Scientist: How does the starting nanobody sit on its target, the transcriptional activator HlyU from Alphaproteobacteria?

Target: MSLFAKLFGGKSKPDATPKPESKPELYAADFRIFVEPIKEANGYRVAARIEKDIDGVTKTHMMIRADTMSSEDDARVASLHKAQVFIDQMGDGIFG

Starting nanobody: EVQLVESGGGLVQPGGSLTLSCAASGFTFRYMDMAWYRQAPGKKRELVAGISFIGGTKYMDSVKGRFTISRDNAKNSVYLQMNSLRAEDTAVYYCATFIDGDYPGGDDFPLLWGQGTLVTVSS

Computed backbone of the complex, before any changes:
């Protein structure tokens, strides 16, 4: 029975090295935007984590788009601007 | 401030074609997701076609293959090319901005609407 087959078994291989959390972009009324496109087989999914402290509680929204882009840099730019538009449109309503 | 103005509606015979246009005012158009909705008398508004800010498209099943949504970011405009029109396509057509639901499987949420343009398909 081989335990090292489990390290390479399966269809997904998560990054072995944790990446440092990126510094957030501060936006309108203390929103914090963590630009976090998701690496996939065919490119980068447009995504960001959006946070705000409300009444002493950190509220979080995971913005995950159907859109994918071939360039990581393009996906990062798009993720930031899309999150800003989302906040402009919804305000605190993004947290439900 | 975003405003949406539709044009191009009119009376057309079955099997005919029509192009709807939507002019948006606003500096953030290129990052907005856009859609066409329609509302027939006595019915709820329904999504016809959507186009993401990077050009990905989606269509309701009954119009797929007949309608084409497109955008021109330089002109802040969205278009709906409607071909092979049928009587059931008769409705007021609305240009909208929307929030695409979370991937996967989230529902779309329209935010802003134009005034609408009437399309009548009749013999």
């Amino acid at each position: 029975m081989s335990l090292f087959a489990k390290l390479f078994g399966g269809k997904s291989k998560p990054d072995a090295t944790p990446k440092p959390e990126s510094k957030p972009e501060l936006y309108a009324a203390d929103f914090r935007i963590f630009v976090e496109p998701i690496k996939e087989a065919n490119g980068y999914r447009v995504a960001a984590r959006i946070e705000k402290d409300i009444d002493g509680v950190t509220k979080t929204h995971m913005m995950i788009r159907a859109d994918t882009m071939s360039s990581e840099d393009d996906a990062r730019v798009a993720s930031l601007h899309k999150a800003q538009v989302f906040i402009d449109q919804m305000g605190d309503g993004i947290f439900g | 401030e975003v405003q949406l103005v539709e044009s191009g509606g009119g009376l057309v015979q079955p099997g005919g074609s029509l192009t709807l246009s939507c002019a948006a005012s606003g500096f953030t158009f290129r990052y907005m997701d856009m859609a066409w909705y329609r509302q027939a008398p006595g019915k709820k508004r329904e999504l016809v076609a959507g186009i993401s800010f990077i050009g990905g498209t989606k269509y309701m099943d009954s119009v797929k293959g007949r309608f084409t949504i497109s955008r021109d970011n330089a002109k802040n405009s969205v278009y709906l090319q409607m071909n092979s029109l049928r009587a059931e396509d008769t409705a007021v057509y609305y240009c909208a901005t929307f929030i695409d639901g979370d991937y996967p499987g989230g529902d779309d949420f329209p935010l802003l609407w134009g005034q609408g343009t009437l399309v009548t398909v009749s013999s």

Colleague: Structures and binding effects here are all computed, not measured, and numbering is sequential along each chain. In CDR1, Tyr31 hydrogen-bonds to target His81 and Lys82, while Asp33 forms salt bridges with target Arg65 and Lys82. In CDR2, Ser52, Phe53 and Ile54 gather around target Asp67. In CDR3, Ile99 meets target Phe86, and Tyr103 lies against target Arg45 and Ile64 through Ala66.

Scientist: Binder Asp100 only grazes target Arg65 and Ala66. Is binding worse or better with Asp100Asn?

Colleague: Neither; predicted binding is about the same, so the start remains the working design. Asn100 meets target Phe86, but binder Tyr103 loses target Arg45 and Ile64, perhaps offsetting the gain.

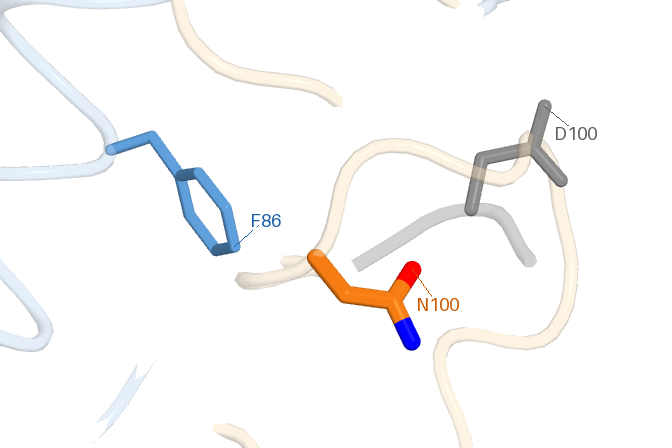
Asp100Asn beside target Phe86, with the old side chain overlaid in gray, the new in orange and the target in blue. These views use one predicted model apiece and draw its polar contacts as dashes; the discussion ignores those that don't recur across predictions.

Scientist: Binder Asp33 pairs with target Arg65 and Lys82, and Asp102 skims target His61 through Ile64. Would you expect Asp33Thr with Asp102Phe to help?

Colleague: No, they should hinder engagement greatly, and no reliable pose emerges. Removing acids near a positive patch may be the cause, though neither change is isolated.

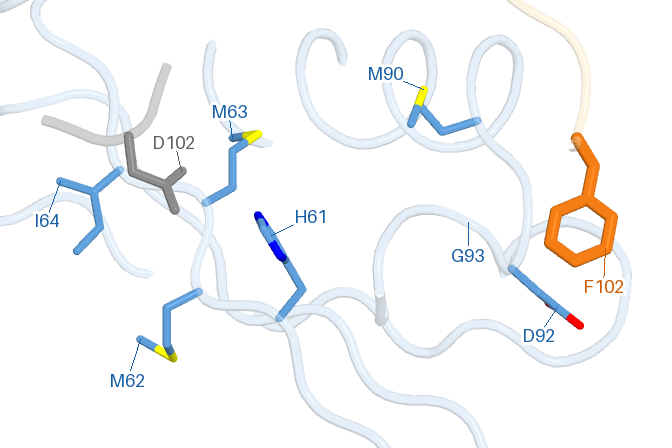
Asp102Phe overlaid on the earlier pose, near target His61 through Ile64.

Scientist: Binder Ser52 hydrogen-bonds to target Asp67, Phe53 contacts target Val46, Asp67, Ala78 and Lys82, and Ile99 touches target Phe86. Does a mutant with Ser52Arg, Phe53Ala and Ile99Ser improve on the working design?

Colleague: No, predicted binding declines sharply, leaving the placement uncertain. Shrinking two hydrophobic side chains probably costs packing, and arginine may crowd the serine's site.

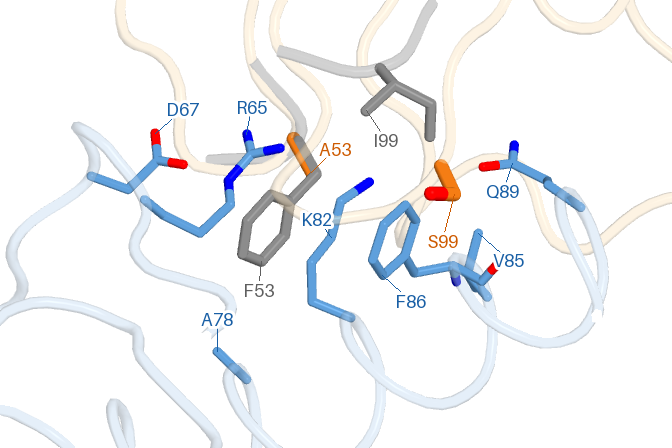
Ile99Ser and Phe53Ala overlaid on the earlier pose, near target Asp67, Lys82 and Phe86.

Scientist: Binder Tyr31 rests on target His81, while Asp102 makes only glancing contact. Is binding worse or better with Tyr31Thr and Asp102His?

Colleague: Far worse, by prediction, with no dependable pose. Threonine may be too short to replace the ring, but the histidine could also contribute.

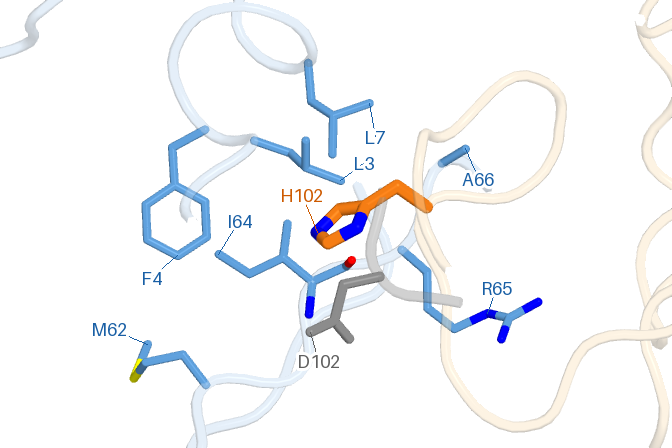
Asp102His with target Met62, Ile64, Arg65 and Ala66.

Scientist: Binder Phe98 has no steady contact, and Ile99 sits on target Phe86. Would you expect Phe98Arg with Ile99Val to help?

Colleague: Yes, they should help greatly, and this becomes the working design. The Arg98 backbone hydrogen-bonds to target Gln89, and Val99 nestles against target Phe86, Gln89 and Met90. Binder Met32 and Asp100 gain packing against target Val85 and Arg65, respectively. Together the changes may seat CDR3 better against the helix.

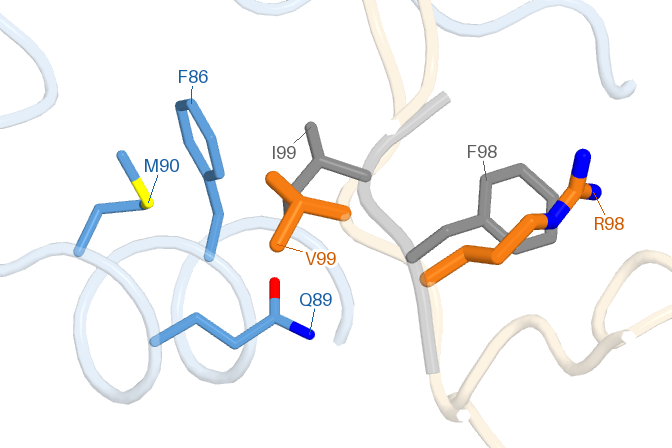
Ile99Val and Phe98Arg with target Phe86, Gln89 and Met90.

Scientist: Binder Phe53 now covers target Asp67, Ala78 and Lys82. Does Phe53Asn improve on the working design?

Colleague: No, modelled binding falls steeply, without a convincing pose. A small polar amide probably cannot replace a ring lying against alanine and lysine's hydrocarbon stem.

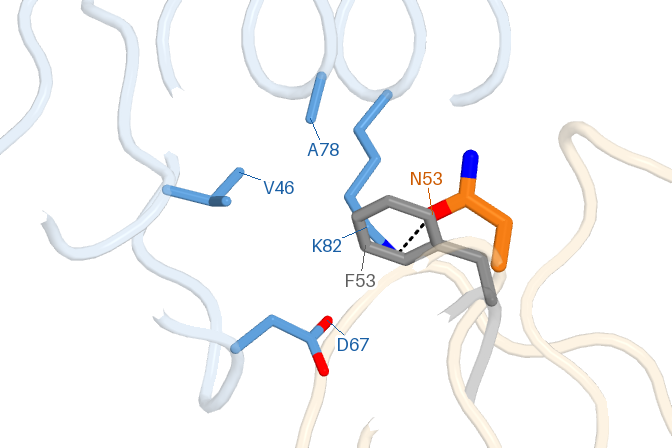
Phe53Asn with target Val46, Asp67, Ala78 and Lys82.

Scientist: Besides that ring, binder Tyr31 contacts target Ala78, His81 and Lys82, and Tyr103 pairs backbones with target Ile64. Is binding worse or better with Tyr31Phe, Phe53Trp and Tyr103Phe?

Colleague: Much worse in the prediction, with no trustworthy placement, although all three stay aromatic. A lost hydroxyl or the added bulk could be responsible.

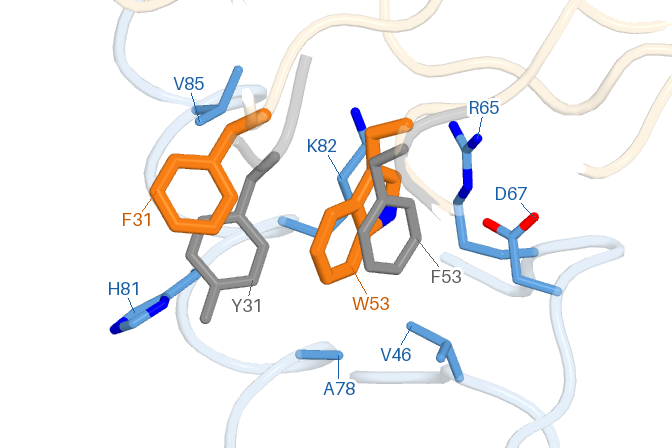
Phe53Trp and Tyr31Phe with target Asp67, Ala78, His81 and Lys82.

Scientist: Binder Asp100 now forms salt bridges with target Arg65 and Lys82. Would you expect Asp100Glu, together with Phe53Trp and Tyr103Phe at those same ring sites, to help?

Colleague: Yes, they should help, and all three enter the working design. Trp53 adds a hydrogen bond to target Asp67 as binder Ser52 loses its own. Glu100 and Phe103 keep their predecessors' contacts, and binder Asp102 gains a hydrogen bond to the target Ile64 backbone. No single change earns the credit, but Tyr31Phe now looks the likely culprit in the previous mutant.

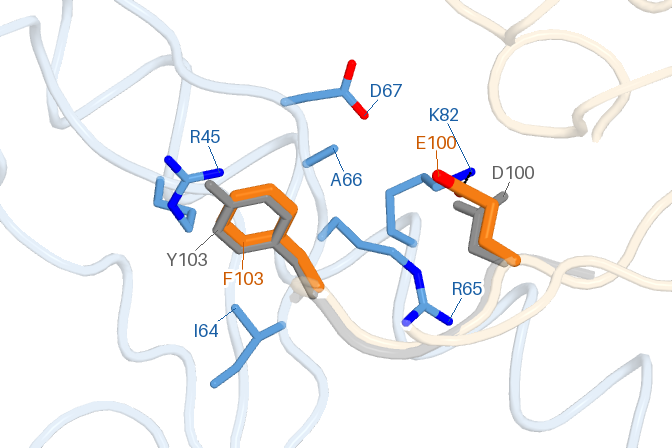
Tyr103Phe and Asp100Glu with target Arg45, Ile64, Arg65 and Lys82.

Scientist: Binder Met32 touches target Val85 and Gln89, Arg98 bonds to that glutamine, and Glu100 holds its salt bridges. Does combining Met32Asp, Arg98Asn and Glu100Trp improve on the working design?

Colleague: No, predicted binding drops heavily, and the pose is unresolved. Losing the salt bridges and putting a charge beside valine are both plausible causes.

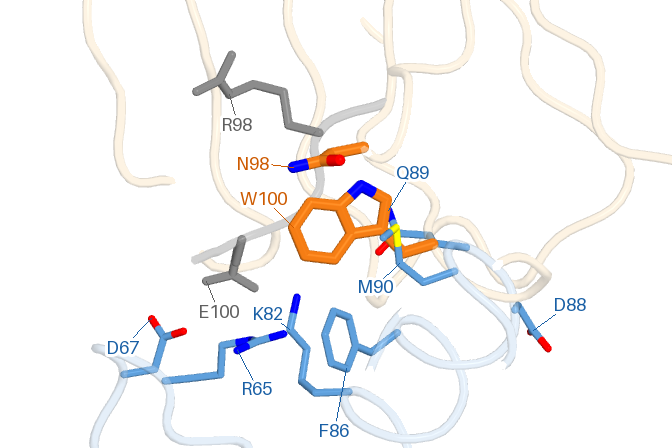
Glu100Trp and Arg98Asn overlaid on the earlier pose, near target Arg65, Lys82 and Gln89.

Scientist: Binder Gly56 makes no lasting target contact. Is binding worse or better with Gly56Ser?

Colleague: Neither; computed binding is essentially unchanged, presumably because serine finds no partner either. The working design keeps glycine.

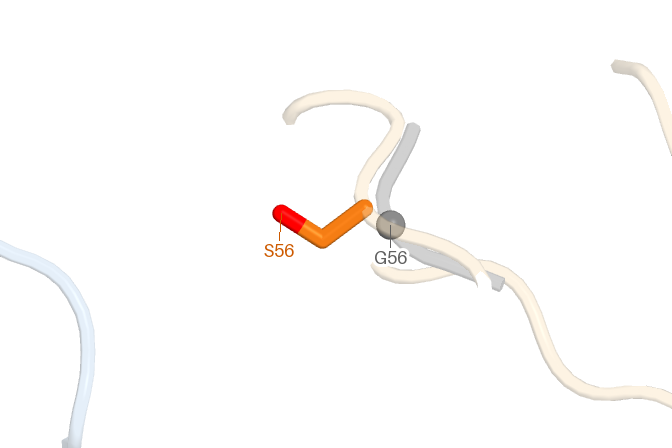
Gly56Ser, with no target residue close enough to draw.

Scientist: Binder Tyr31 leans on target His81 and Lys82. Would you expect Tyr31Met to help?

Colleague: No, it should hinder engagement severely, and no clear pose forms. A flexible chain seems a poor substitute for tyrosine's flat, hydroxyl-bearing ring against this helix.

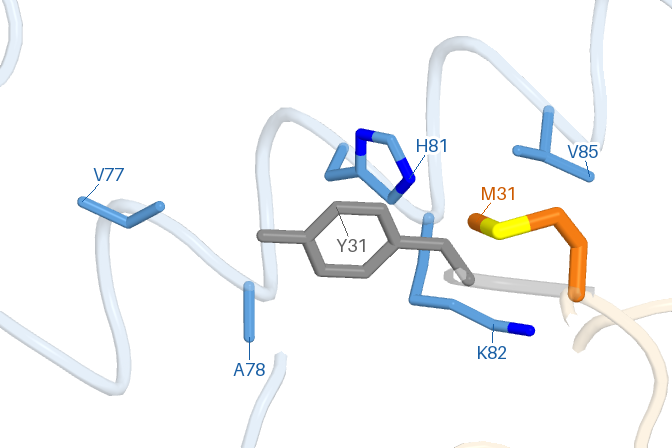
Tyr31Met with target Ala78, His81, Lys82 and Val85.

Scientist: Binder Met32 presses against target Val85 and Gln89. Does Met32Ala improve on the working design?

Colleague: Yes, predicted binding improves, and the change is kept. Ala32 scarcely reaches target Val85, but the pose shifts: binder Val2, Phe27 and Tyr31 gain contact with target Gln89, Asp88 and Ala78, respectively. Binder Asp33 loses its bridge to target Lys82, and Leu111 leaves target Gln89. Less bulk may allow a better overall fit.

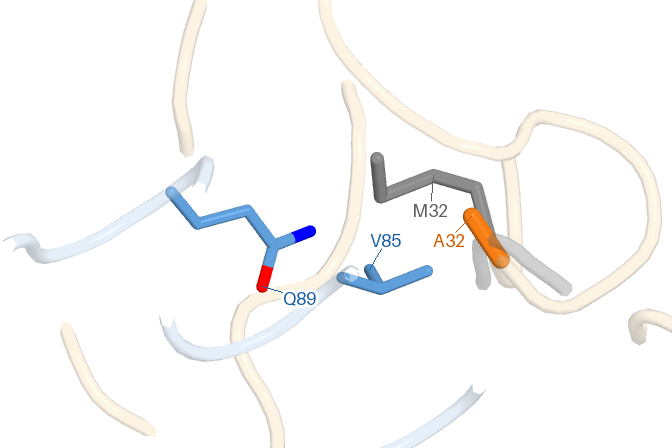
Met32Ala with target Val85 and Gln89.

Scientist: Binder Thr28 just brushes target His81, Gln84, Val85 and Asp88. Is binding worse or better with Thr28Gln?

Colleague: Far worse, as modelled. Gln28 hydrogen-bonds to target His81 and Gln84, while binder Tyr31 loses target Ala78. These contacts don't explain so large a drop.

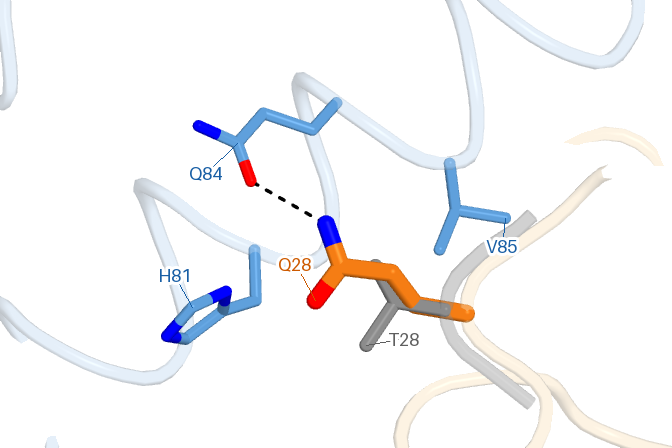
Thr28Gln with target His81, Gln84 and Val85.

Scientist: Binder Trp53 bonds to target Asp67, Val99 contacts target Phe86, Gln89 and Met90, and Glu100 bridges target Arg65 and Lys82. Would you expect Trp53Phe, Val99Ile and Glu100Asp to help?

Colleague: No, they should hinder engagement greatly, with no secure pose. Each restores a starting residue, so the shifted fit may depend on the newer side chains' shape and reach.

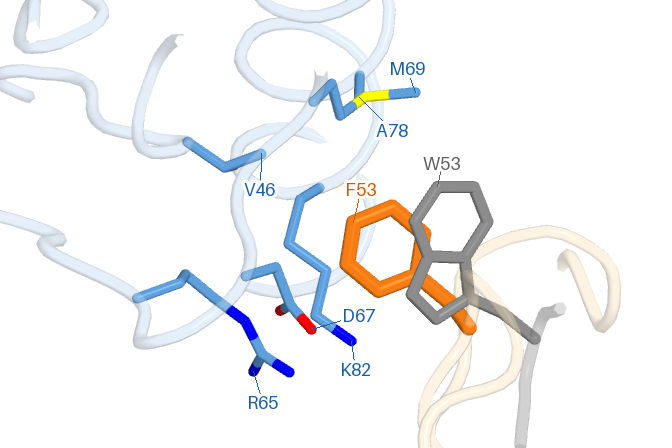
Trp53Phe with target Asp67, Met69, Ala78 and Lys82.

Scientist: Binder Tyr31 rests on target Ala78 and His81, while Glu100 and Gly101 make backbone hydrogen bonds to target Arg65. Does combining Tyr31Ile, Glu100Asn and Gly101Asp improve on the working design?

Colleague: No, predicted binding declines sharply, and the placement is doubtful. The lost ring, salt bridges or glycine flexibility could each matter.

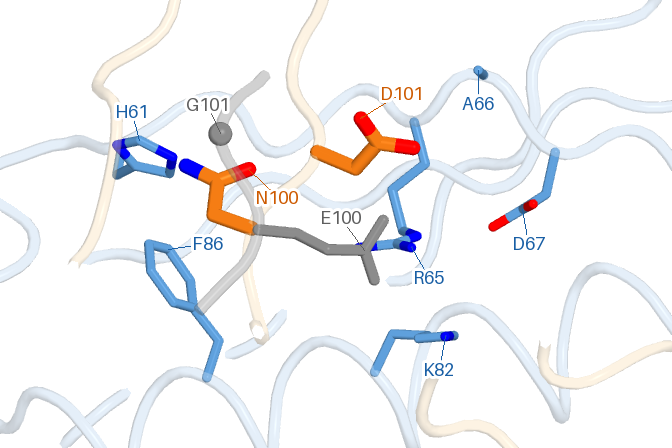
Glu100Asn and Gly101Asp with target Arg65, Asp67 and Lys82.

Scientist: Binder Trp53 lies across target Asp67, Met69 and Lys82. Is binding worse or better with Trp53Arg?

Colleague: Much worse, by prediction, with no credible pose. Arginine could in principle pair with the aspartate, but it lacks the broad ring and may repel the lysine.

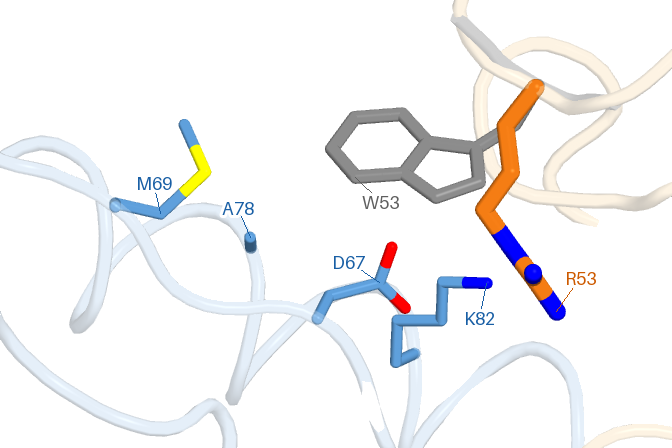
Trp53Arg overlaid on the earlier pose, near target Asp67, Met69, Ala78 and Lys82.

Scientist: Which design is best overall?

Colleague: The one carrying Met32Ala, Phe53Trp, Phe98Arg, Ile99Val, Asp100Glu and Tyr103Phe. It is predicted to bind far better than the start, with a confidently modelled interface.

Final nanobody: EVQLVESGGGLVQPGGSLTLSCAASGFTFRYADMAWYRQAPGKKRELVAGISWIGGTKYMDSVKGRFTISRDNAKNSVYLQMNSLRAEDTAVYYCATRVEGDFPGGDDFPLLWGQGTLVTVSS

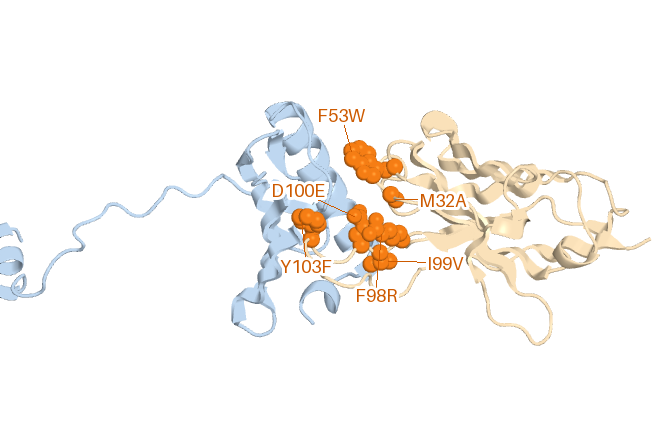
The final complex, with the target pale blue, the binder pale orange and changed side chains as orange spheres.

Scientist: What does this target want from a binder?

Colleague: The predictions favor tyrosine at binder position 31, against target His81, and a large aromatic at 53, where tryptophan can also hydrogen-bond to target Asp67. Small alanine suits position 32 better than methionine.

In CDR3, they favor Arg98 with a compact, hydrophobic Val99 beside target Phe86, Gln89 and Met90, an acid at 100 reaching target Arg65 and Lys82, and a ring at 103 along target Arg45 and Ile64 through Ala66. Those preferences come from combined changes, so they are less certain individually.

They argue against replacing binder Tyr31, putting a small polar or positive residue at 53, or lengthening Thr28 to glutamine, even though that adds hydrogen bonds.